# Swaps in a minibinder against a Streptomyces cupin domain-containing protein

Target sequence, possibly one domain of the protein: MSEQSAGQALKTVLHIEDAQVQEIGPGVVARRFQRTEHARSWLIEFAPGAEWPVVDHHPTEERYFVLDGEVIEGDERHGPGTYVVFAPGSSHRPRTETGARILGVTVRGR

Starting minibinder, 65 residues: SAYEALIEVYEEAAEFINPSDEQYAEIQVLANAVKNGVPSSEIRKEIKDNPFKLWLLEKAIERAQ

This is the structural model for those sequences.
């Protein structure tokens, strides 16, 4: 949500219950925490067996951290504690067998 | 209408996904089939191997009710 004439606060504190929740595909739910001109932050929840709806193309840098479960990227499997960085121009279609939650940030353009 | 609902559900999800031009075109084909009154049973046969399209159709029908 943007406010007319409001400047960017120096500090914003949000809780998961304040995040906007959006189903984005079968077994895939997004939660959005913070959006600024610099970045947006999000948490994705995958149900067991879920897959990202399409090949996801990253026009800017994206990063995620696996909170729990397992994320499958092609032949790679990422368990909790894994930190992944995607350069601009990358793409992927993550999926899971077990379910997963990942917390991430997408860098916005300058 | 189910057509309008489908577009709405897709646009809400699209905030979080970065579809290719090809994927966008495929969604428009689905939306047009709904708009033109193709029976949902026939549409499901055409998209049976695409879970996202099946999900969209289901959500569109639910929202339009």
């Amino acid at each position: 949500m943007s406010e007319q004439s409001a400047g960017q606060a120096l500090k914003t504190v949000l809780h998961i219950e304040d995040a906007q929740v959006q189903e984005i595909g079968p077994g895939v739910v997004a939660r959005r925490f913070q959006r600024t001109e610099h970045a947006r932050s999000w948490l994705i929840e995958f149900a067991p067996g879920a897959e990202w709806p399409v090949v996801d193309h990253h026009p800017t840098e994206e990063r995620y951290f696996v909170l729990d479960g397992e994320v499958i990227e092609g032949d790679e499997r990422h368990g909790p504690g894994t930190y992944v960085v995607f350069a601009p121009g990358s793409s992927h279609r993550p999926r899971t067998e077990t379910g997963a939650r990942i917390l991430g940030v997408t860098v916005r353009g300058r | 209408s189910a057509y309008e609902a489908l577009i709405e559900v897709y646009e809400e999800a699209a905030e979080f996904i970065n579809p290719s031009d090809e994927q966008y075109a495929e969604i428009q084909v689905l939306a047009n089939a709904v708009k033109n009154g193709v029976p949902s049973s026939e549409i499901r046969k055409e998209i049976k191997d695409n879970p996202f399209k099946l999900w969209l159709l289901e959500k569109a029908i639910e929202r339009a009710q």

The target site ran across strands and loops. Ile24, Gly25, Pro26, Ala30, Trp42, Trp52, Pro53 and Val54 offered largely nonpolar surface, alongside polar and charged Gln22, Glu23, Arg32, Arg40, Asp56 and His57. Structures and outcomes alike were computed, so they are plausible estimates rather than measurements.

Each candidate carried swaps in the parent, the best binder up to that point.

## 1. Positions 16 and 55

The swaps were phenylalanine 16 to leucine and tryptophan 55 to arginine. Phe16, in helix 1, had rested against target Gln22, Ile24, Ala30 and Arg32; Trp55, in helix 4, had covered target Glu23 through Pro26.

Predicted affinity fell sharply, and no reliable pose emerged. Losing aromatic surface around target Ile24 was a likely cause.

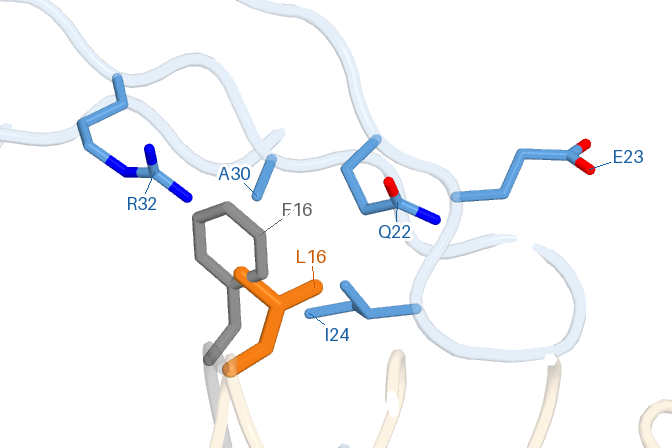
Phenylalanine 16 (gray) to leucine (orange), overlaid on the parent's pose, with target Gln22, Ile24, Ala30 and Arg32 (blue). Here and below, any dashes link polar atoms that lie close in one sampled model; only those that persist from model to model count as bonds in the text.

## 2. Positions 15 and 16

This candidate changed glutamate 15 to aspartate and phenylalanine 16 to arginine. Next to Phe16's packing site, Glu15 had formed a salt bridge with target Arg32 and a backbone hydrogen bond to target Arg40.

It ranked lower. Asp15 paired with both arginines, while Arg16 reached target Ile24, Trp42 and Trp52 and paired with Glu62. The added salt bridges apparently could not replace the original fit.

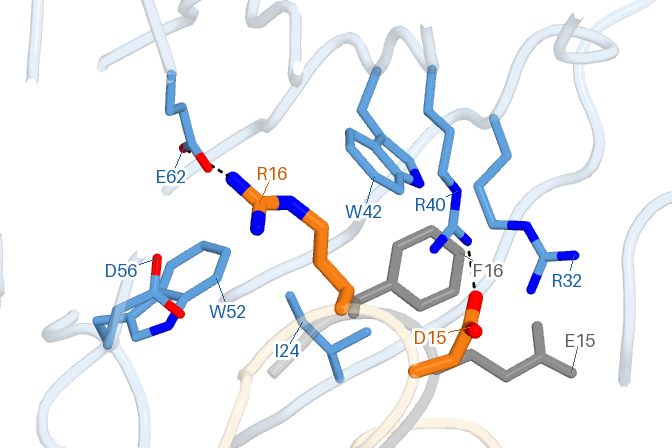
Phenylalanine 16 to arginine and glutamate 15 to aspartate, with target Arg32, Arg40, Trp42 and Glu62.

## 3. Positions 12 and 13

Helix 1 took glutamate 12 to histidine and alanine 13 to valine. Glu12 had grazed target Gln22, and Ala13 had contacted target Ile24.

Predicted affinity held about level. Both contacts persisted, suggesting room for a small nonpolar addition at 13. Binder Asn18 lost its hydrogen bonds to target Asp56 without evident net cost.

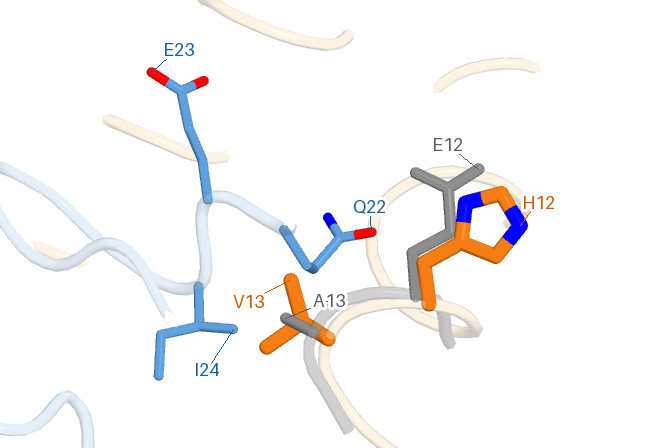
Alanine 13 to valine and glutamate 12 to histidine, with target Gln22, Glu23 and Ile24.

## 4. Positions 20 and 52

Serine 20 to aspartate accompanied phenylalanine 52 to isoleucine. Ser20, in the loop after helix 1, had brushed target His57; Phe52, in helix 4, had lain against target Gly25 and Pro53.

The candidate ranked far lower and could not be placed confidently. Branched isoleucine may have fitted worse than a flat ring, or the added charge may have interfered.

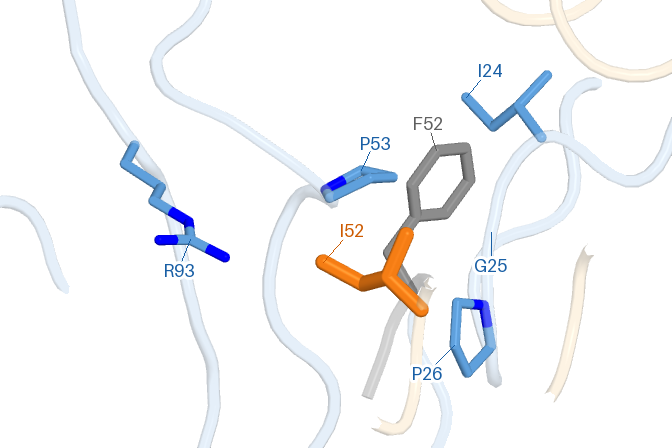
Phenylalanine 52 to isoleucine, with target Gly25, Pro26 and Pro53.

## 5. Positions 20 and 55

The swaps were serine 20 to tyrosine, near target His57, and tryptophan 55 to arginine, over target Glu23 through Pro26.

Predicted affinity fell steeply, leaving the pose uncertain. Arg55, shared with candidate 1, was the likelier culprit, since a flexible charged chain poorly mimics a broad ring.

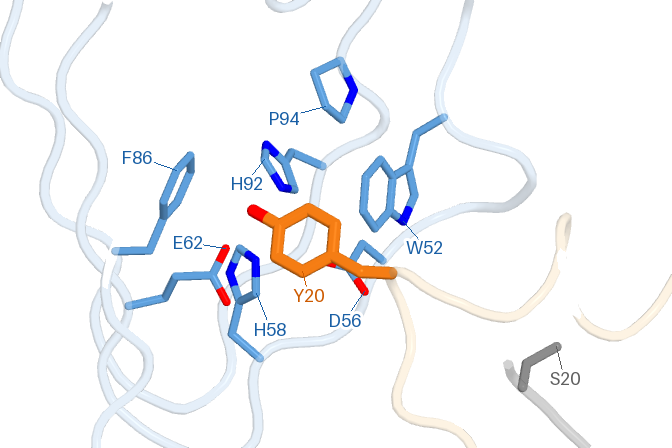
Serine 20 to tyrosine, overlaid on the parent's pose, with target Trp52, Asp56, His58 and Glu62.

## 6. Positions 19 and 32

Proline 19 to phenylalanine came with asparagine 32 to aspartate. Loop residue Pro19 had only skimmed target Val54; Asn32, in helix 2, had made no lasting contact.

Predicted affinity rose, and this became the parent. Phe19 packed against target Val54, which binder Ile17 released, while Asp32 stayed unengaged. Binder Glu12 gained a hydrogen bond to target Gln22, and binder Phe16 reached target Trp42. Better nonpolar coverage plausibly helped, although neither swap was tested alone.

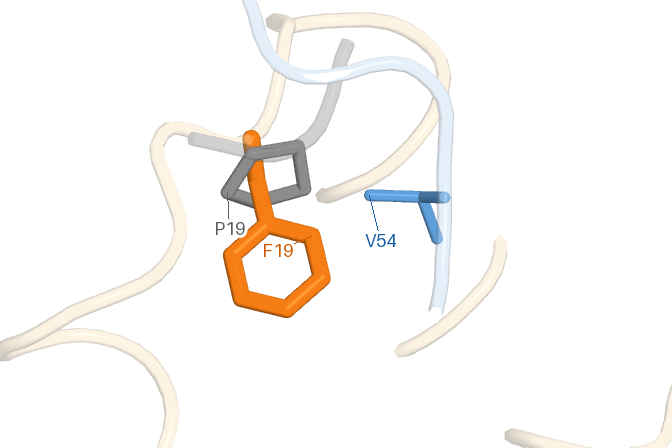
Proline 19 to phenylalanine, with target Val54.

## 7. Positions 12 and 23

This candidate changed glutamate 12 to aspartate and glutamine 23 to alanine. Glu12 had hydrogen-bonded to target Gln22; Gln23, in helix 2, had touched target Val54 and bonded to the Val55 backbone.

It ranked lower. Asp12 kept packing but lost its bond, Ala23 disengaged, and binder Asn18 lost some contacts. The shorter side chains probably lacked reach.

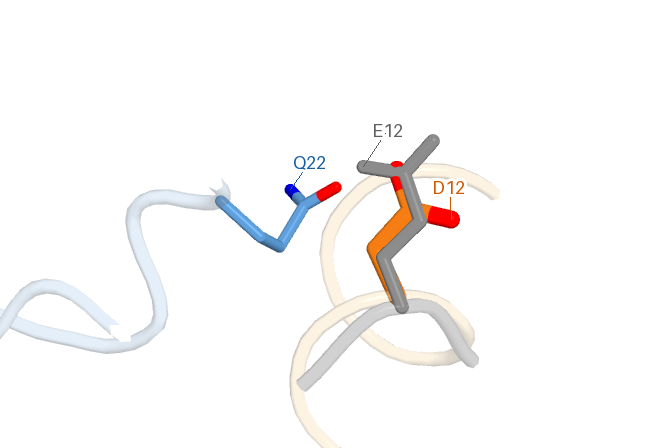
Glutamate 12 to aspartate, with target Gln22.

## 8. Positions 15 and 59

Glutamate 15 to aspartate joined lysine 59 to tyrosine, in helix 4. The old residues had formed salt bridges with target Arg32 and Glu23, respectively.

Predicted affinity fell. Asp15 paired with target Arg32 and Arg35, but Tyr59 scarcely met Glu23, and binder Glu12 lost its hydrogen bond. Removing lysine's complementary charge may have contributed.

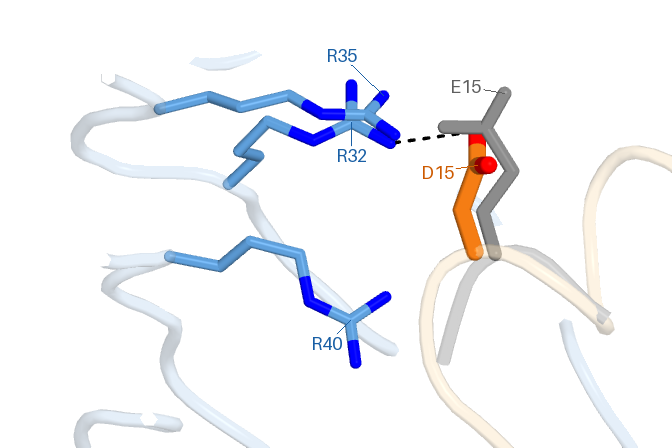
Glutamate 15 to aspartate, with target Arg32, Arg35 and Arg40.

## 9. Positions 16, 18 and 52

The swaps were phenylalanine 16 to tyrosine, asparagine 18 to histidine and phenylalanine 52 to serine. Loop residue Asn18 had hydrogen-bonded to target Asp56 and His57; the rings had packed around target Ile24 and Gly25.

The candidate ranked lower. Tyr16 lost target Arg31 and Trp42, His18 retained most bonds, and Ser52 bonded to the target Pro53 backbone but left Gly25. Reduced nonpolar packing seemed a reasonable explanation.

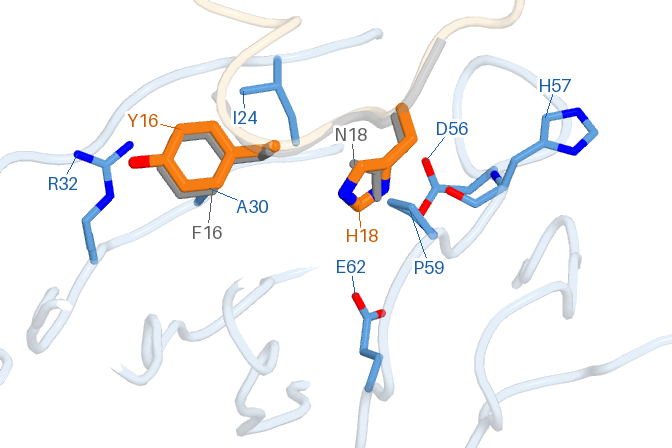
Phenylalanine 16 to tyrosine and asparagine 18 to histidine, with target Ile24, Arg32, Asp56 and His57.

## 10. Positions 13 and 52

Alanine 13 to arginine accompanied phenylalanine 52 to leucine. Ala13 had touched target Ile24, and Phe52 target Gly25 and Pro53.

A large fall in predicted affinity followed. Arg13 bonded to the target Glu23 backbone, but Leu52 lost target Gly25, and binder Glu12 and Phe16 lost target Gln22 and Trp42, respectively. Arginine's bulk may have displaced helix 1.

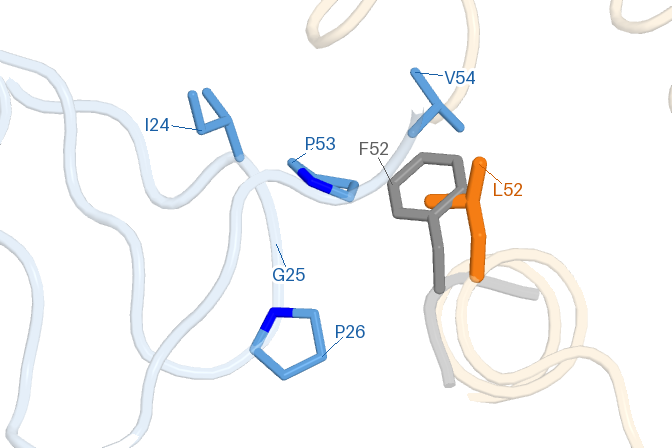
Phenylalanine 52 to leucine, with target Gly25, Pro53 and Val54.

## 11. Positions 15 and 55

This candidate combined glutamate 15 to aspartate with tryptophan 55 to asparagine. Glu15 had engaged target Arg32 and Arg40, and Trp55 target Glu23 through Pro26.

It ranked far lower, with no dependable pose. As with arginine at 55, the missing ring was the suspected cause.

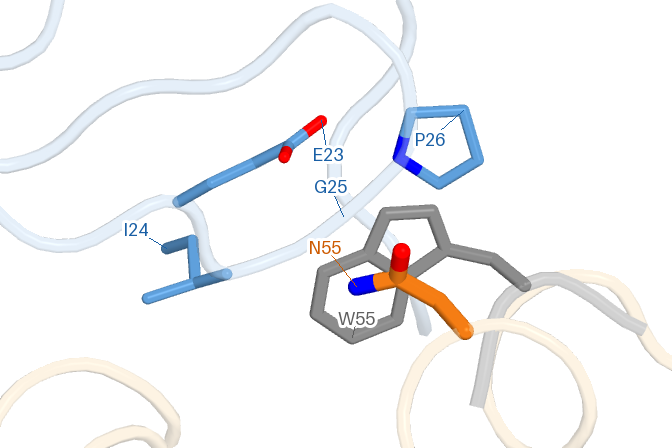
Tryptophan 55 to asparagine, with target Glu23, Ile24, Gly25 and Pro26.

## 12. Positions 13 and 31

The swaps were alanine 13 to proline and alanine 31 to phenylalanine. Ala13 had met target Ile24; Ala31, in helix 2, had no regular target partner.

Predicted affinity fell sharply. Neither new residue held a contact, binder Ile17 left target Ile24, and binder Tyr10 engaged target Gln22 and Ile24. Proline, lacking a backbone hydrogen-bond donor, probably distorted helix 1.

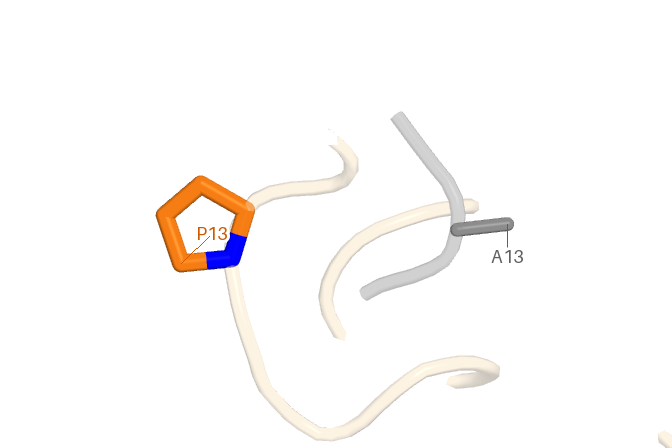
Alanine 13 to proline, with the parent overlaid on the new pose and no target residue close enough to draw.

## 13. Positions 12 and 18

Glutamate 12 to tryptophan came with asparagine 18 to tyrosine. Glu12 had bonded to target Gln22, and Asn18 to target Asp56 and His57.

This pairing ranked lower. Trp12 spread over target Gln20, Gln22 and Arg32; Tyr18 touched target His57 and Pro59 but kept only its backbone hydrogen bond to Asp56. Extra bulk apparently did not repay the lost polar contacts.

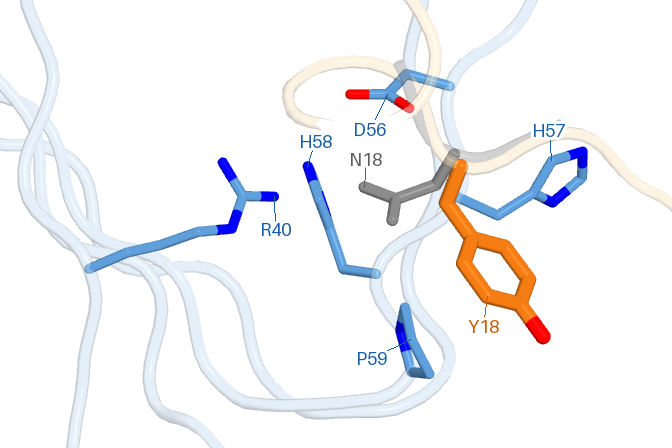
Asparagine 18 to tyrosine, with target Asp56, His57 and Pro59.

## 14. Positions 17 and 20

The loop took isoleucine 17 to lysine and serine 20 to asparagine. Ile17 had nestled among target Ile24, Trp52 and Pro53, while Ser20 had grazed target His57.

Predicted affinity fell steeply, and placement became unreliable. A charge in that hydrophobic patch was the likely problem.

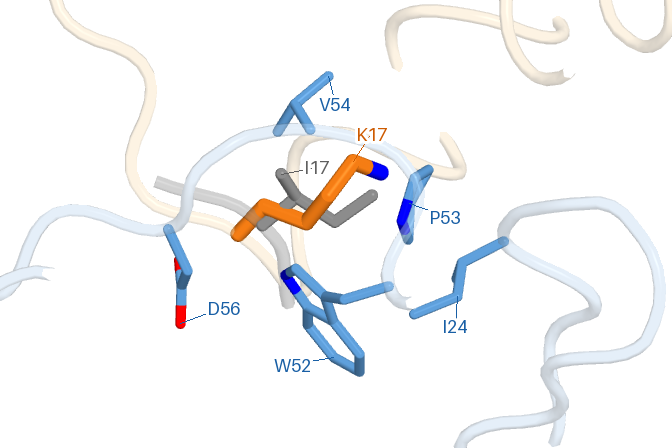
Isoleucine 17 to lysine, with target Ile24, Trp52 and Pro53.

## 15. Positions 13 and 15

The swaps were alanine 13 to methionine, against target Ile24, and glutamate 15 to aspartate, against target Arg32 and Arg40.

The candidate ranked far lower. Both positions kept those partners, but binder Ile17 lost target Ile24, and binder Asn18 loosened from target Asp56. Methionine may have crowded a space that had accommodated valine.

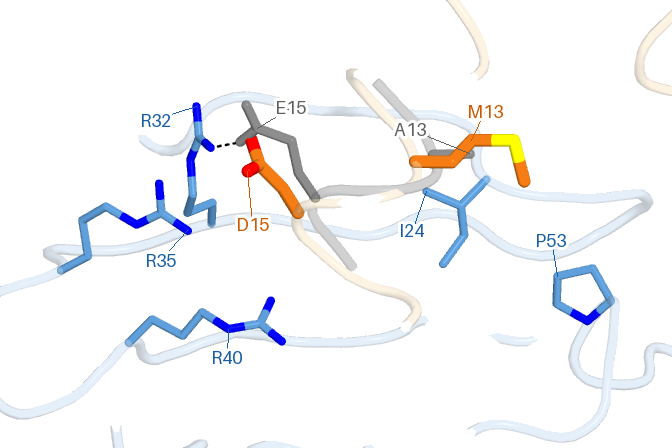
Glutamate 15 to aspartate and alanine 13 to methionine, with target Ile24, Arg32, Arg35 and Arg40.

## 16. Positions 14 and 23

Alanine 14 to arginine joined glutamine 23 to valine. Ala14, in helix 1, had no lasting contact; Gln23 had engaged target Val54 and Val55.

Predicted affinity fell. Arg14 found no partner, and Val23 retained only target Val54. As in candidate 7, the missing bond to Val55 may have mattered, and binder Asn18 again shed contacts.

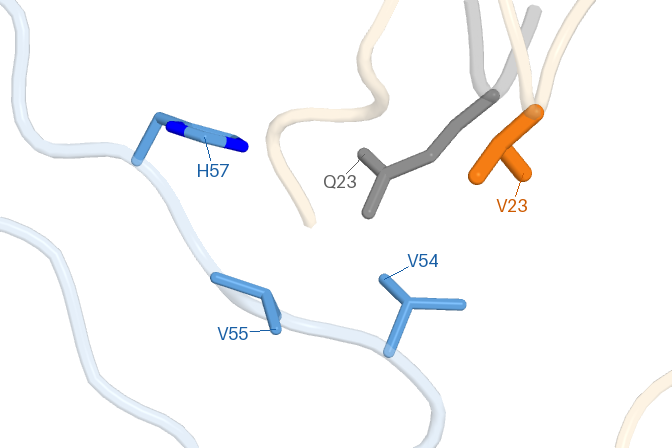
Glutamine 23 to valine, with target Val54, Val55 and His57.

## 17. Positions 16, 17 and 23

This candidate changed phenylalanine 16 to tryptophan, isoleucine 17 to tryptophan and glutamine 23 to methionine. The first two had shared target Ile24; Gln23 had bonded to target Val55.

It ranked far lower. Both tryptophans packed and formed hydrogen bonds, but Met23 lacked the Val55 bond and binder Glu12 left target Gln22. These contacts did not fully explain so large a fall.

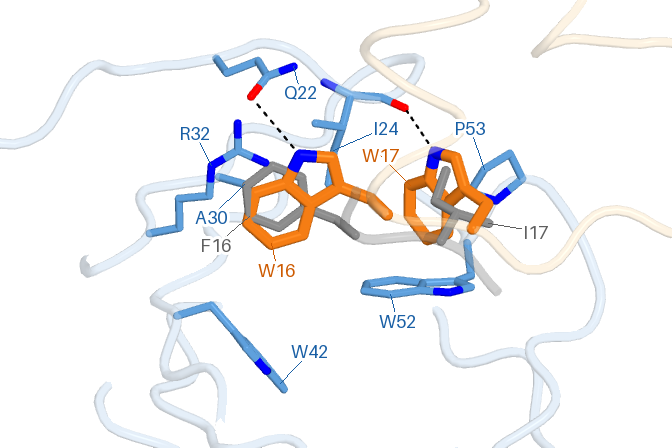
Phenylalanine 16 and isoleucine 17 to tryptophan, with target Ile24, Trp42, Trp52 and Pro53.

## 18. Positions 21, 24 and 27

Helix 2 took aspartate 21 to glutamate, tyrosine 24 to arginine and isoleucine 27 to phenylalanine. None had consistently touched the target.

The candidate ranked higher and became the parent. The new residues also stayed unengaged, although binder Phe52 gained target Val54. An indirect shift in helix packing was possible, but the contacts left the cause unclear.

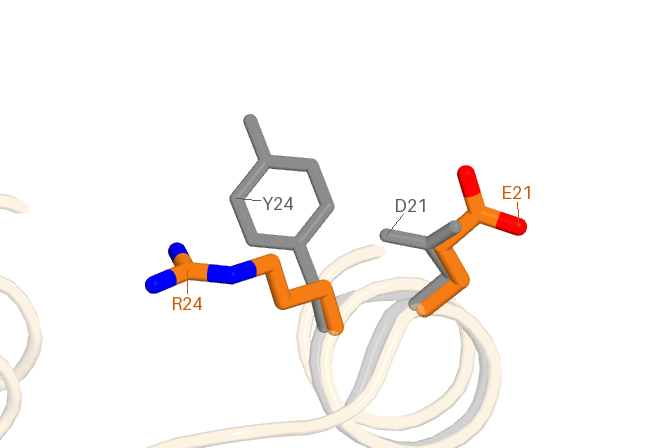
Tyrosine 24 to arginine and aspartate 21 to glutamate, with no target residue close enough to draw.

## 19. Positions 17 and 52

The swaps were isoleucine 17 to glutamate and phenylalanine 52 to tyrosine. Ile17 had contacted target Ile24, Trp52 and Pro53, and Phe52 target Gly25, Pro53 and Val54.

Predicted affinity fell sharply. Tyr52 kept its partners. Glu17 hydrogen-bonded to target Trp52 but left Ile24 and Pro53 and approached negatively charged Asp56. Lost hydrophobic packing and charge repulsion probably both contributed.

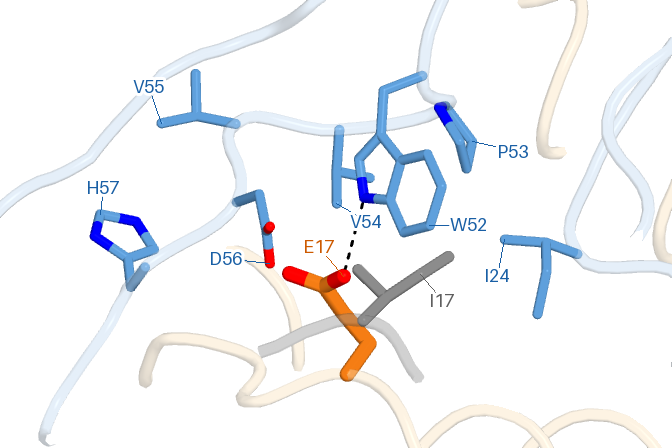
Isoleucine 17 to glutamate, with target Ile24, Trp52, Pro53 and Asp56.

## The resulting design

Candidate 18 was the overall best: SAYEALIEVYEEAAEFINFSEEQRAEFQVLADAVKNGVPSSEIRKEIKDNPFKLWLLEKAIERAQ

It ranked far higher than the start, carrying Phe19 and Asp32 from candidate 6 together with Glu21, Arg24 and Phe27.

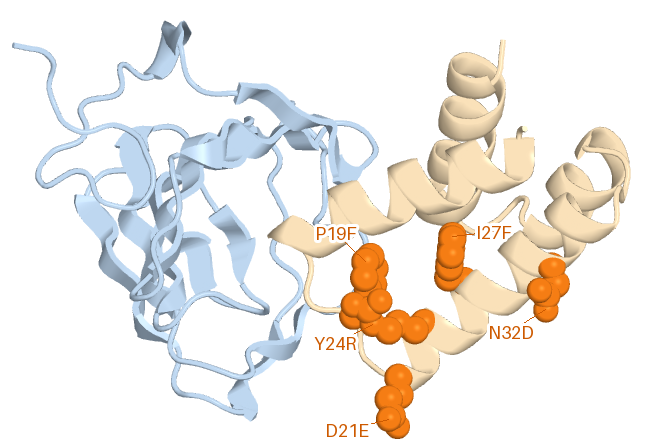
The final complex, with the target pale blue, the binder pale orange and side chains differing from the start as orange spheres.

## What this target wants

Swaps always came in groups, so individual preferences remained inferences. The predictions favored a hydrophobic center: binder Phe16 against target Ile24, Ala30 and Trp42, and aliphatic binder Ile17 against target Ile24, Trp52 and Pro53. Aromatic binder residues extended it, with Trp55 over target Glu23 through Pro26, Phe52 on target Gly25, Pro53 and Val54, and Phe19 on target Val54. Binder position 13 suited a small residue, alanine or valine.

Around that center, the predictions favored polar side chains of matching length and charge: binder Glu12 for target Gln22, Glu15 for target Arg32, Asn18 for target Asp56 and His57, Gln23 for the target Val55 backbone, and Lys59 for target Glu23.

In the binder, they disfavored charge at 16 or 17, paired tryptophans there, loss of the rings at 16, 52 or 55, long side chains or proline at 13, and shorter or more hydrophobic replacements for the polar contacts, even when new contacts appeared in exchange.